# Antibody Fv design against an S1 RNA-binding domain-containing protein

The target was an S1 RNA-binding domain-containing protein from Actinomycetes.

Target sequence: MTETLLSSGDEIAVTITAVKPFGMFVETAAGVPGLVRGSGADIGDVVRVGVVEFDPAARRFSATLA

Starting Fv, heavy chain (HC) and light chain (LC), each numbered sequentially: VH: QVQLVQSGAEVKKPGSSVKVSCKASGGSIRMSVISWVRQAPGQGLEWMGWIIPFLGNTNYAQKFQGRVIITADESSNTAYMELNSLKSEDTAVYYCAKIEFNSGPFYDNDDSEVEEIWGQGTMVTVSS VL: DIVLTQTPLSLPVSLGDQASISCRSSQSLLDSNGNTLLHWYLQKPGQSPKLLIYKVSNRLSGVPDRFSGSGSGTDFTLKISRVEAEDLGVYFCSQSFSGTTFTFGAGTKLELK

Computed backbone of the complex, before any changes:
């Protein structure tokens, strides 16, 4: 049984775990890792993002800044 | 199980172009880094560039800037590398690699879940 | 660009020997997140390269514990405690430090005497 932890269109709070020139790595409060298109935040910041897609096999998501 | 299958060997004339395909099965390329590396006969590995299909972002090694175009087609789960204005020095085996990493495509976080899969290589021979 | 310099370029061994391969980076590979993004690959004859060790010392699943990586900053070492026939081939160090470029060392050929 594949669990769906997030859905496209969800707006959630995430913590920045790494910043790269092409985007930012994040985690949800539950520890689900994600990749966010955008910049301007620092490691440790909490930002809101809109989920684009959740990959249940890899248990990670893609998102954009809200 | 993830596999990368590349298109077949090619023989090209100087001045022409080549486009090598890299089709993934058993896993999506969408949030992965797809990296292209070449190896001239008897030589070492030379990184050419990468794409992250979800972001549409590419980055090319300076040596290839202006001659290489890396693209992806998510509907066919296939990445492409096109090298233009071929020279005899471009004779090499061209590899694609898919880097899957739970918290980042560049080995940034989770150590126990790193996976990296390479295609079989595509020989491109450039001769007059 | 970051330059990786491997020594030696050729390393003749007998089976059962310890082997040691050095990789030196032109700049520190410690990023602002505390990661040191130096990796080791093996390419056996006629095969694609395979990742062995990532982030200096982390062995991928299935890599024998006779392989170990160490180092920091600019100086890194791959050791093989007892070389076996399946270990022969060319070893490359590589870096992904900036997350924007990758580079490889020139390679070290591990071969029988």
């Amino acid at each position: 049984m594949t669990e769906t932890l997030l859905s496209s269109g969800d707006e959630i709070a995430v913590t920045i775990t790494a910043v790269k020139p092409f985007g930012m790595f994040v985690e949800t409060a539950a520890g689900v890792p994600g990749l966010v298109r955008g910049s301007g935040a620092d490691i440790g910041d909490v930002v809101r993002v809109g989920v684009v897609e959740f990959d249940p096999a890899a248990r990670r998501f893609s998102a954009t800044l809200a | 199980q993830v596999q990368l299958v590349q298109s077949g060997a090619e023989v090209k004339k100087p001045g022409s172009s080549v486009k090598v395909s890299c089709k993934a099965s058993g896993g999506s390329i969408r949030m992965s880094v797809i990296s292209w590396v070449r190896q001239a006969p008897g030589q070492g590995l030379e990184w050419m560039g990468w794409i992250i299909p979800f972001l549409g972002n590419t980055n090319y090694a300076q040596k290839f800037q202006g001659r290489v175009i890396i693209t992806a087609d998510e509907s066919s789960n296939t990445a492409y590398m096109e090298l233009n204005s071929l020279k005899s020095e471009d004779t090499a085996v061209y590899y694609c690699a898919k880097i899957e990493f739970n918290s980042g495509p560049f080995y940034d976080n989770d150590d126990s879940e790193v996976e990296e899969i390479w295609g079989q290589g595509t020989m491109v021979t450039v001769s007059s | 660009d970051i330059v990786l310099t491997q020594t030696p370029l050729s390393l003749p061994v007998s089976l059962g020997d310890q082997a040691s391969i050095s990789c030196r980076s032109s700049q520190s590979l410690l990023d602002s997140n505390g990661n040191t993004l130096l990796h080791w690959y093996l390419q056996k004859p006629g095969q694609s390269p395979k990742l062995l060790i990532y982030k200096v010392s982390n062995r991928l699943s299935g890599v024998p514990d006779r392989f170990s990586g160490s180092g920091s900053g600019t100086d890194f070492t791959l050791k093989i405690s007892r070389v076996e026939a399946e270990d022969l081939g060319v070893y490359f160090c590589s870096q992904s430090f900036s997350g924007t470029t990758f580079t490889f060392g020139a390679g070290t050929k591990l071969e029988l005497k």

All structures and outcomes here are computed predictions, and none has been tested by experiment.

Trial 1. The starting Fv, as the first parent sequence, received L to R at position 55 and N to D at position 57, both in HC CDR-H2. It could not be placed reliably on the target, so neither old residue had known contacts. The variant was predicted to bind less tightly than the parent sequence and was dropped. Its placement was also uncertain, leaving no structural explanation.

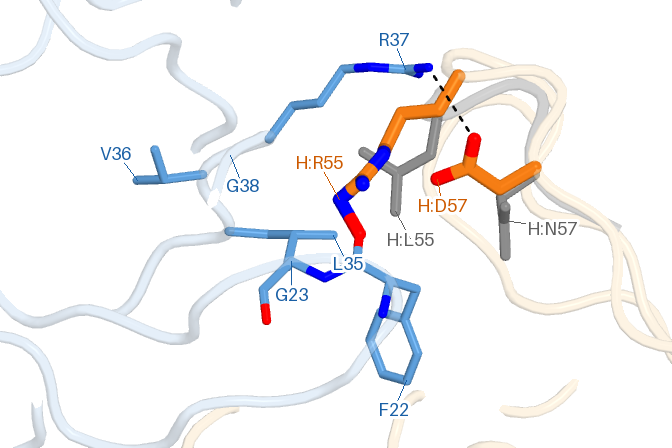
HC L55R and N57D near target F22, L35 and R37, with old side chains in gray, new ones in orange and target residues in blue. The close-ups each come from a single predicted structure, whose polar contacts are dashed; the text goes by what most predictions agree on, which may be fewer bonds.

Trial 2. The mutation was F to Y at position 54 in HC CDR-H2, where the contacts were likewise unknown. Predicted affinity held roughly steady, and the parent sequence stayed. The added hydroxyl did not settle the antibody into a definite position.

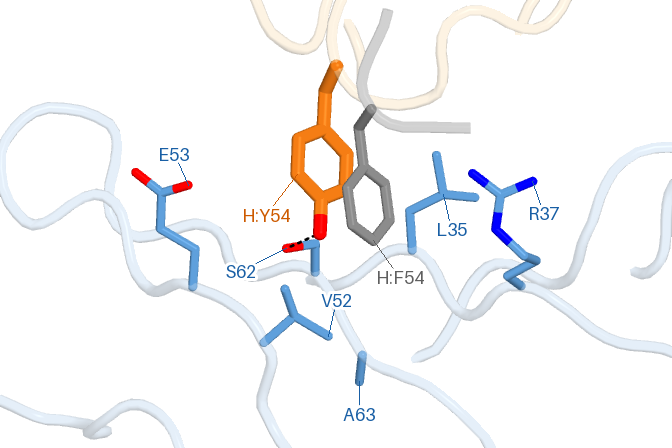
HC F54Y near target V52, E53 and S62.

Trial 3. Two HC residues without established contacts changed: F to T at position 54 and, in CDR-H3, P to Y at position 105. Together they were a predicted improvement for binding, and the variant became the parent sequence. The complex now had a credible arrangement, with HC T54 lying against target S62 and hydrogen bonding to it and to target E53. HC Y105 had no consistent target contact. A small hydroxyl side chain plausibly suited this polar patch, but replacing proline could also have altered CDR-H3, and this trial did not separate the effects.

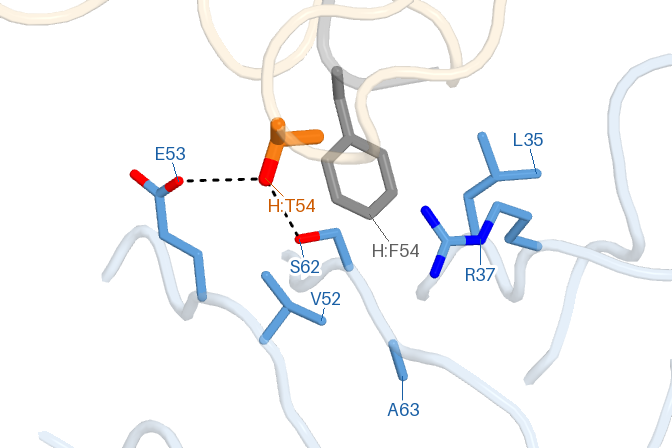
HC F54T near target V52, E53 and S62.

Trial 4. The mutation was S to D at position 98 in LC CDR-L3, where the serine grazed target P21. Swapped into the parent sequence, it did not appreciably alter predicted binding and was not kept. LC D98 rested more fully on target P21, but proline offers a carboxylate no polar partner, which may explain the lack of benefit.

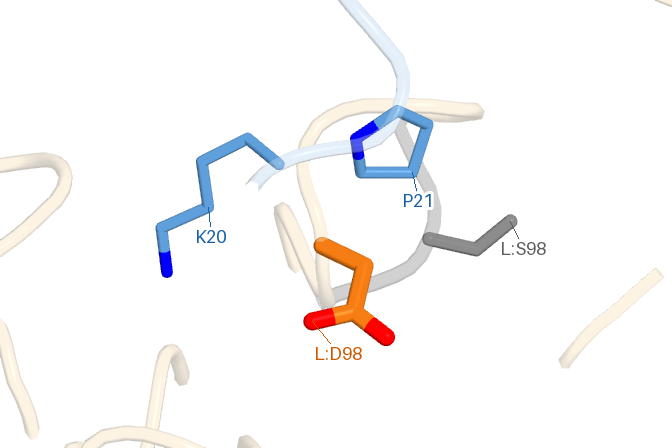
LC S98D near target K20 and P21, with the old binder laid onto the new pose.

Trial 5. L to Y at position 55 in the HC was paired with N to G at position 33 in LC CDR-L1. HC L55 had sat against target L35, R37, V52, S62 and A63, with a backbone hydrogen bond to target R37, while LC N33 had touched target A18. The variant was expected to show far weaker binding than the parent sequence and was discarded. It could no longer be positioned with confidence. A ring may have crowded the leucine's site, or glycine may have removed useful support in the LC.

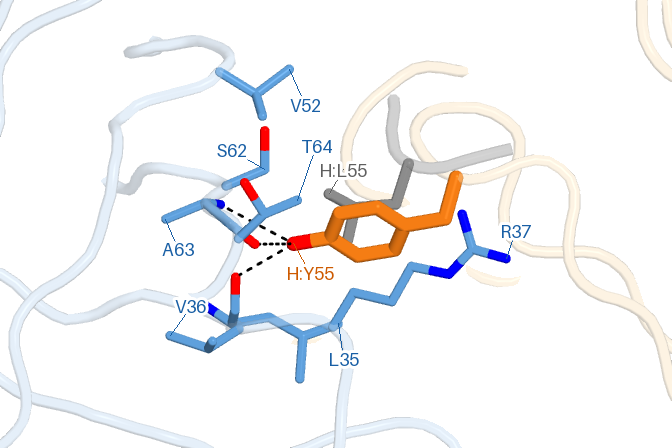
HC L55Y near target L35, R37, V52 and S62.

Trial 6. HC CDR-H3 received E to D at position 100 and Y to G at position 107. HC E100 had formed a salt bridge with target R60, and HC Y107 had leaned on target F25. The modelled interface became neither stronger nor weaker, so the parent sequence remained. HC D100 kept the salt bridge, whereas HC G107 lost target F25 and only brushed target K20. Either the tyrosine contributed little here or the two mutations offset each other.

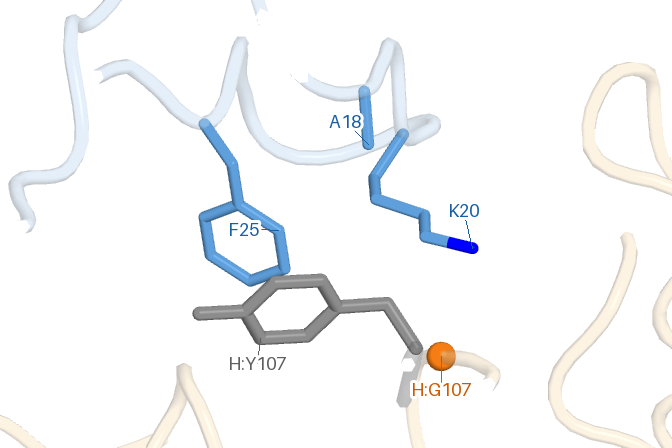
HC Y107G near target A18, K20 and F25.

Trial 7. The HC CDR-H3 mutations were N to F at position 102 and Y to M at position 107. HC N102 had touched and hydrogen bonded to target R60, and HC Y107 had contacted target F25. The variant was predicted to bind more tightly than the parent sequence and replaced it. HC F102 spread across target F25, P33, G34, L35 and R60, with a backbone hydrogen bond to the arginine, and HC M107 still met target F25. HC F101 and LC F97 also reached target F22. Wider coverage of nonpolar surface probably outweighed the loss of the salt bridge from HC E100 and of HC M31's contacts with target F54 and D55, though neither mutation could take sole credit.

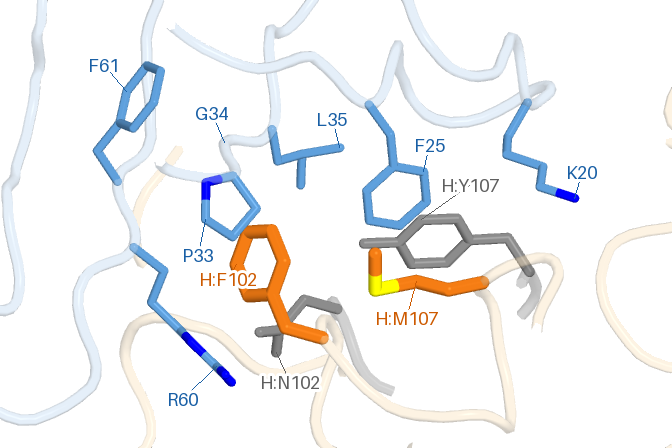
HC N102F and Y107M near target F25, P33, G34, L35 and R60.

Trial 8. The mutation was F to Y at position 106 in HC CDR-H3. The phenylalanine had rested on target F22 and F25, with a backbone hydrogen bond to target K20. Computed affinity held about level, and the mutation was not adopted. HC Y106 reproduced these contacts, suggesting that the ring and backbone did the work and the hydroxyl was merely tolerated.

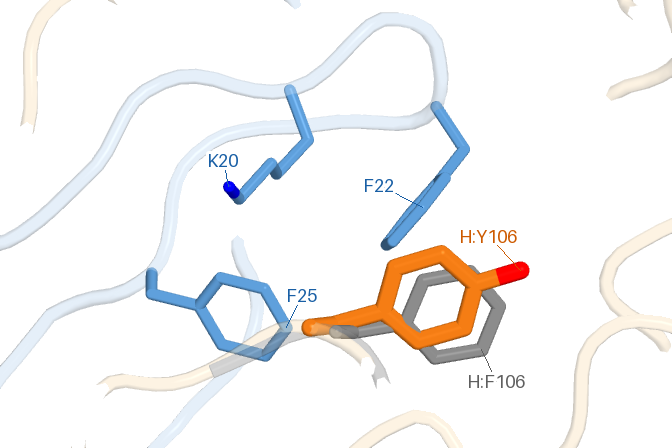
HC F106Y near target K20, F22 and F25.

Trial 9. L to Y at position 55 in the HC was combined with D to N at position 108 in CDR-H3. HC L55 had contacted target L35, R37, V52 and S62, while HC D108 had no consistent partner. The pair was a large predicted setback for binding and was rejected. HC Y55 gained hydrogen bonds to the backbone of target L35 and A63, and HC N108 skimmed target T17, A18 and K20. However, HC T54 lost its hold on target E53 and S62. The bulky ring may have displaced its neighbor. Both variants with this tyrosine fared poorly, which pointed to it as the cause, although it was never tried alone.

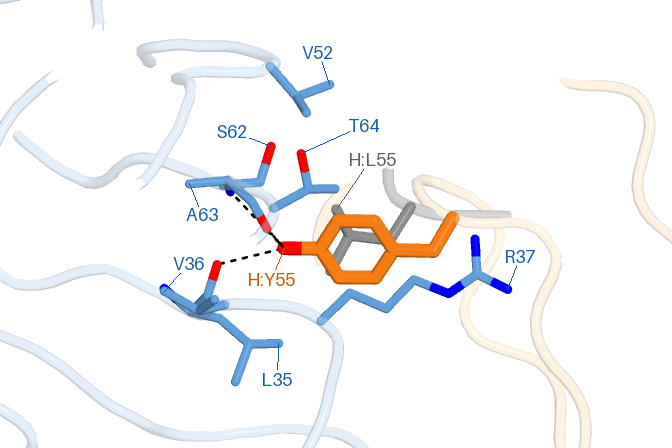
HC L55Y near target L35, R37, S62, A63 and T64.

Trial 10. The mutation was I to Y at position 52 in HC CDR-H2, where the isoleucine had touched target F22. Swapped into the parent sequence, it severely impaired predicted binding and was dropped. HC Y52 lay on target L35 instead and hydrogen bonded to target S62. HC T54 lost that serine, and HC F102 lost target P33. The longer side chain seemed to gain its hydrogen bond at the cost of the surrounding fit.

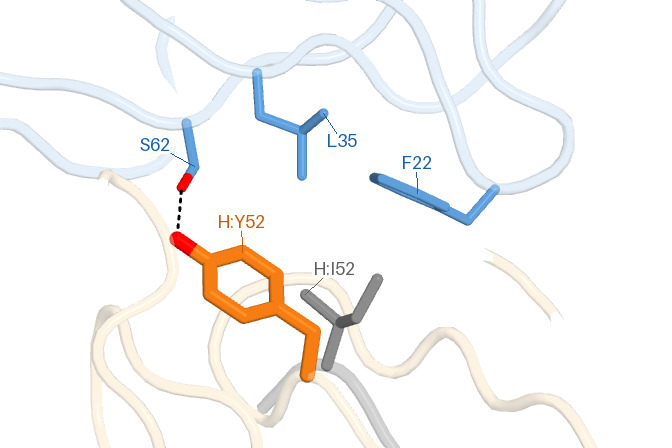
HC I52Y near target F22, L35 and S62.

Trial 11. The mutation was F to L at position 101 in HC CDR-H3, where the ring had met target F22, F25 and L35. The variant was expected to show stronger binding than the parent sequence and took its place. HC L101 retained target F22 and L35 but not F25, and HC L55 lost target V52. The contacts alone did not explain the gain; a smaller hydrophobic side chain may simply have fitted more easily.

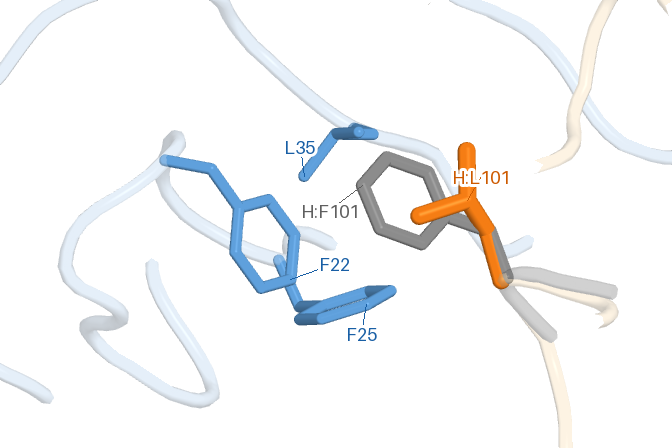
HC F101L near target F22, F25 and L35.

Trial 12. The mutation was N to M at position 57 in HC CDR-H2. The asparagine had hydrogen bonded to the backbone of target F22. The modelled interface became stronger, and the mutation entered the parent sequence. HC M57 lay against target F22 and R37, and HC L55 also reached target F22, while HC W50 lost it. Flexible, nonpolar methionine probably covered the ring and the arginine's aliphatic stem well enough to outweigh the lost hydrogen bond.

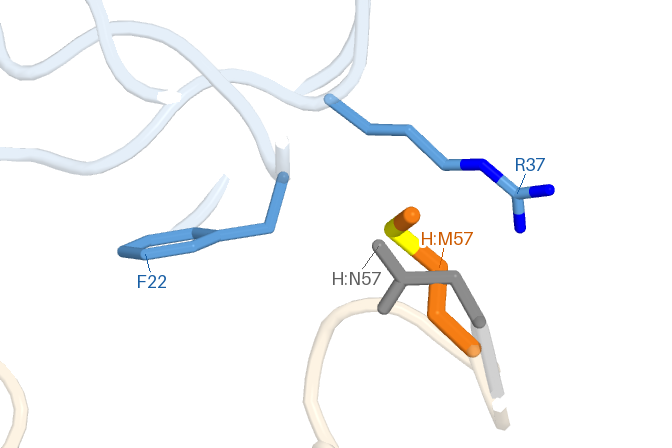
HC N57M near target F22 and R37.

Trial 13. HC CDR-H1 received S to T at position 28 and R to S at position 30. HC S28 had no steady partner, and HC R30 had formed a salt bridge with target E53. The variant was predicted to bind about as tightly as the parent sequence, which was retained. HC T28 also made no lasting contact, while HC S30 hydrogen bonded to target E53. A neutral donor apparently could stand in for the charge here.

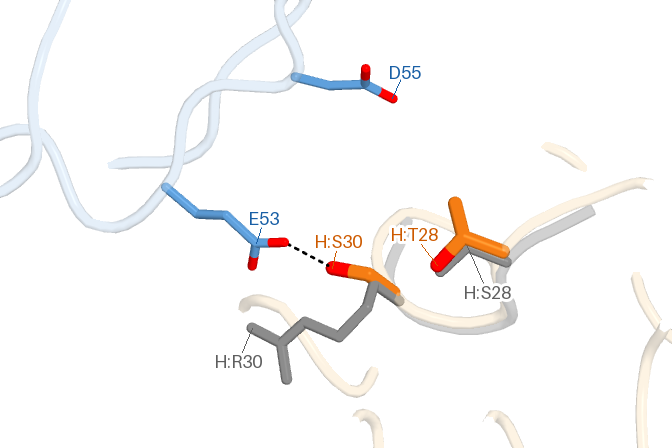
HC R30S and S28T near target E53 and D55.

Trial 14. The mutation was T to F at position 54 in the HC, restoring the starting residue. The threonine had hydrogen bonded to target E53 and S62. Predicted affinity went down, and the threonine stayed. HC F54 touched target F61 and S62 but made neither hydrogen bond, and HC M31 slipped off target E53 and F61. This isolated the value of threonine. Since tyrosine had not helped in trial 2, small size probably mattered along with the hydroxyl.

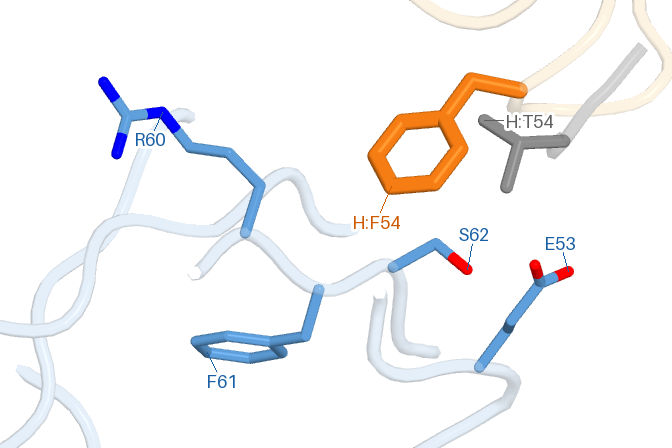
HC T54F near target E53, F61 and S62.

Trial 15. The mutation was F to N at position 97 in LC CDR-L3, where the ring had covered target P21 and F22. It was a predicted setback for binding and was not carried forward. LC N97 held no steady target contact, and HC L55 lost target F22. A short polar amide was presumably a poor match for these nonpolar rings.

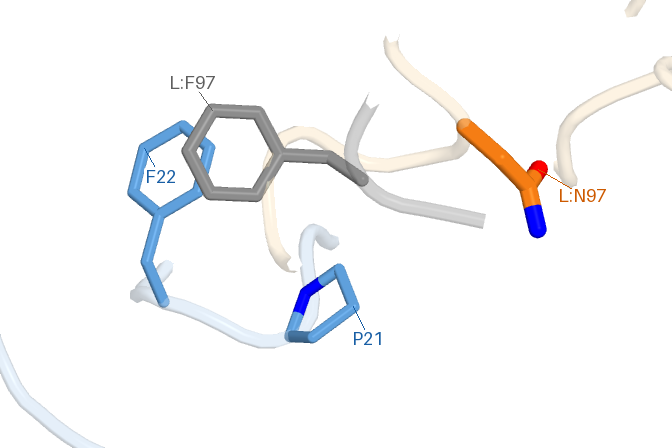
LC F97N near target P21 and F22.

Trial 16. The mutation was L to R at position 101 in the HC, where the leucine had contacted target F22 and L35. Swapped into the parent sequence, it impaired predicted binding and was discarded. The antibody shifted, and HC R101 lay against target A58 and R60, bringing like charges together. HC I52 and L55 both lost target F22. Charge repulsion and the loss of hydrophobic contact were the likely costs.

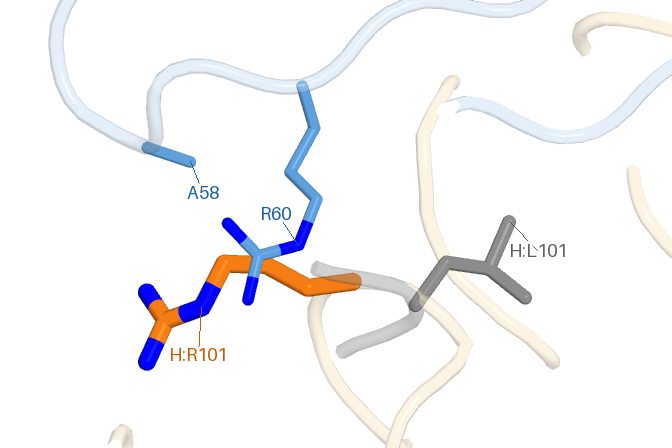
HC L101R near target A58 and R60, with the old binder laid onto the new pose.

Trial 17. The mutation was M to D at position 31 in HC CDR-H1. The methionine had rested on target E53, R60 and F61. The variant was expected to show weaker binding than the parent sequence and was set aside. HC D31 formed a salt bridge with target R60 but came close to the acidic target D55, and HC T54 lost its hydrogen bonds. This patch of mixed charge seemed better served by a neutral side chain.

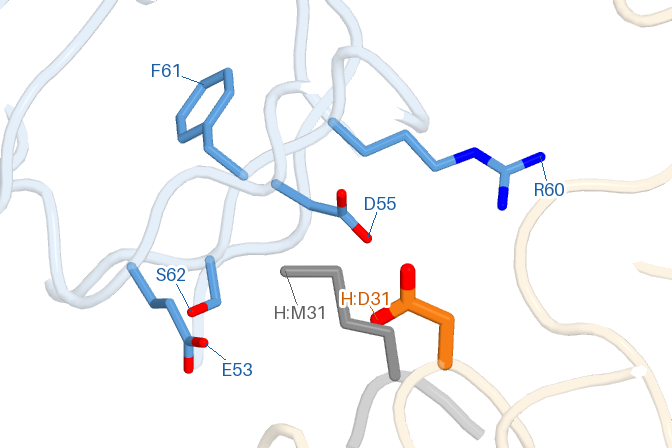
HC M31D near target E53, D55, R60 and F61.

Trial 18. The mutation was M to G at position 107 in the HC, where the methionine had touched target F25. The modelled interface became weaker, and the parent sequence stood. HC G107 had no stable contact, HC L55 lost target F22 and LC F97 lost target P21. Glycine had been tolerated in trial 6, alongside another mutation and in an earlier loop sequence, so this side chain may have come to matter only as CDR-H3 changed around it.

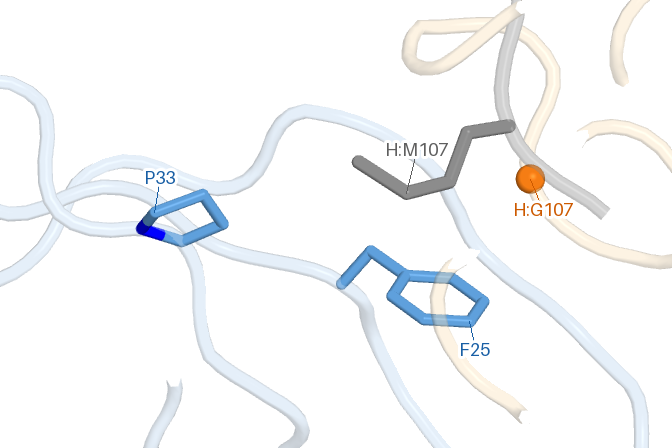
HC M107G near target F25 and P33.

The best design was the parent sequence established in trial 12. It carried HC F54T, N57M, F101L, N102F, P105Y and Y107M, with an unchanged LC. It was predicted to bind far better than the starting Fv, through a confidently modelled interface.

Final sequence: VH: QVQLVQSGAEVKKPGSSVKVSCKASGGSIRMSVISWVRQAPGQGLEWMGWIIPTLGMTNYAQKFQGRVIITADESSNTAYMELNSLKSEDTAVYYCAKIELFSGYFMDNDDSEVEEIWGQGTMVTVSS VL: DIVLTQTPLSLPVSLGDQASISCRSSQSLLDSNGNTLLHWYLQKPGQSPKLLIYKVSNRLSGVPDRFSGSGSGTDFTLKISRVEAEDLGVYFCSQSFSGTTFTFGAGTKLELK

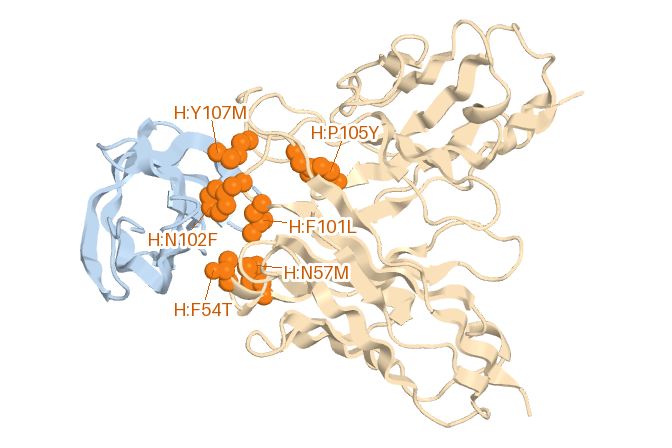
The whole final complex, with the target in pale blue, the binder in pale orange and side chains that differ from the start as orange spheres.

The predictions favored hydrophobic coverage of target P21, F22, F25 and L35. Aliphatic side chains served at HC 52, 55, 57, 101 and 107, and aromatic rings at HC 102, HC 106 and LC 97. Around this core, they favored a small hydroxyl residue at HC 54 for target E53 and S62, a hydrogen bond donor at HC 30 for target E53, and neutral methionine at HC 31. The final model also held target R37 through the backbone of HC 55 and 56, target K20 through the HC 106 backbone and a salt bridge from LC D31, and target A18 and V19 through LC N33.

The predictions disfavored large rings at HC 52, HC 54 and probably HC 55, charges at HC 31 and 101, a small polar residue at LC 97, and glycine at HC 107 in the final loop. New hydrogen bonds or salt bridges brought no predicted benefit when they came at the expense of HC T54's hold on the target.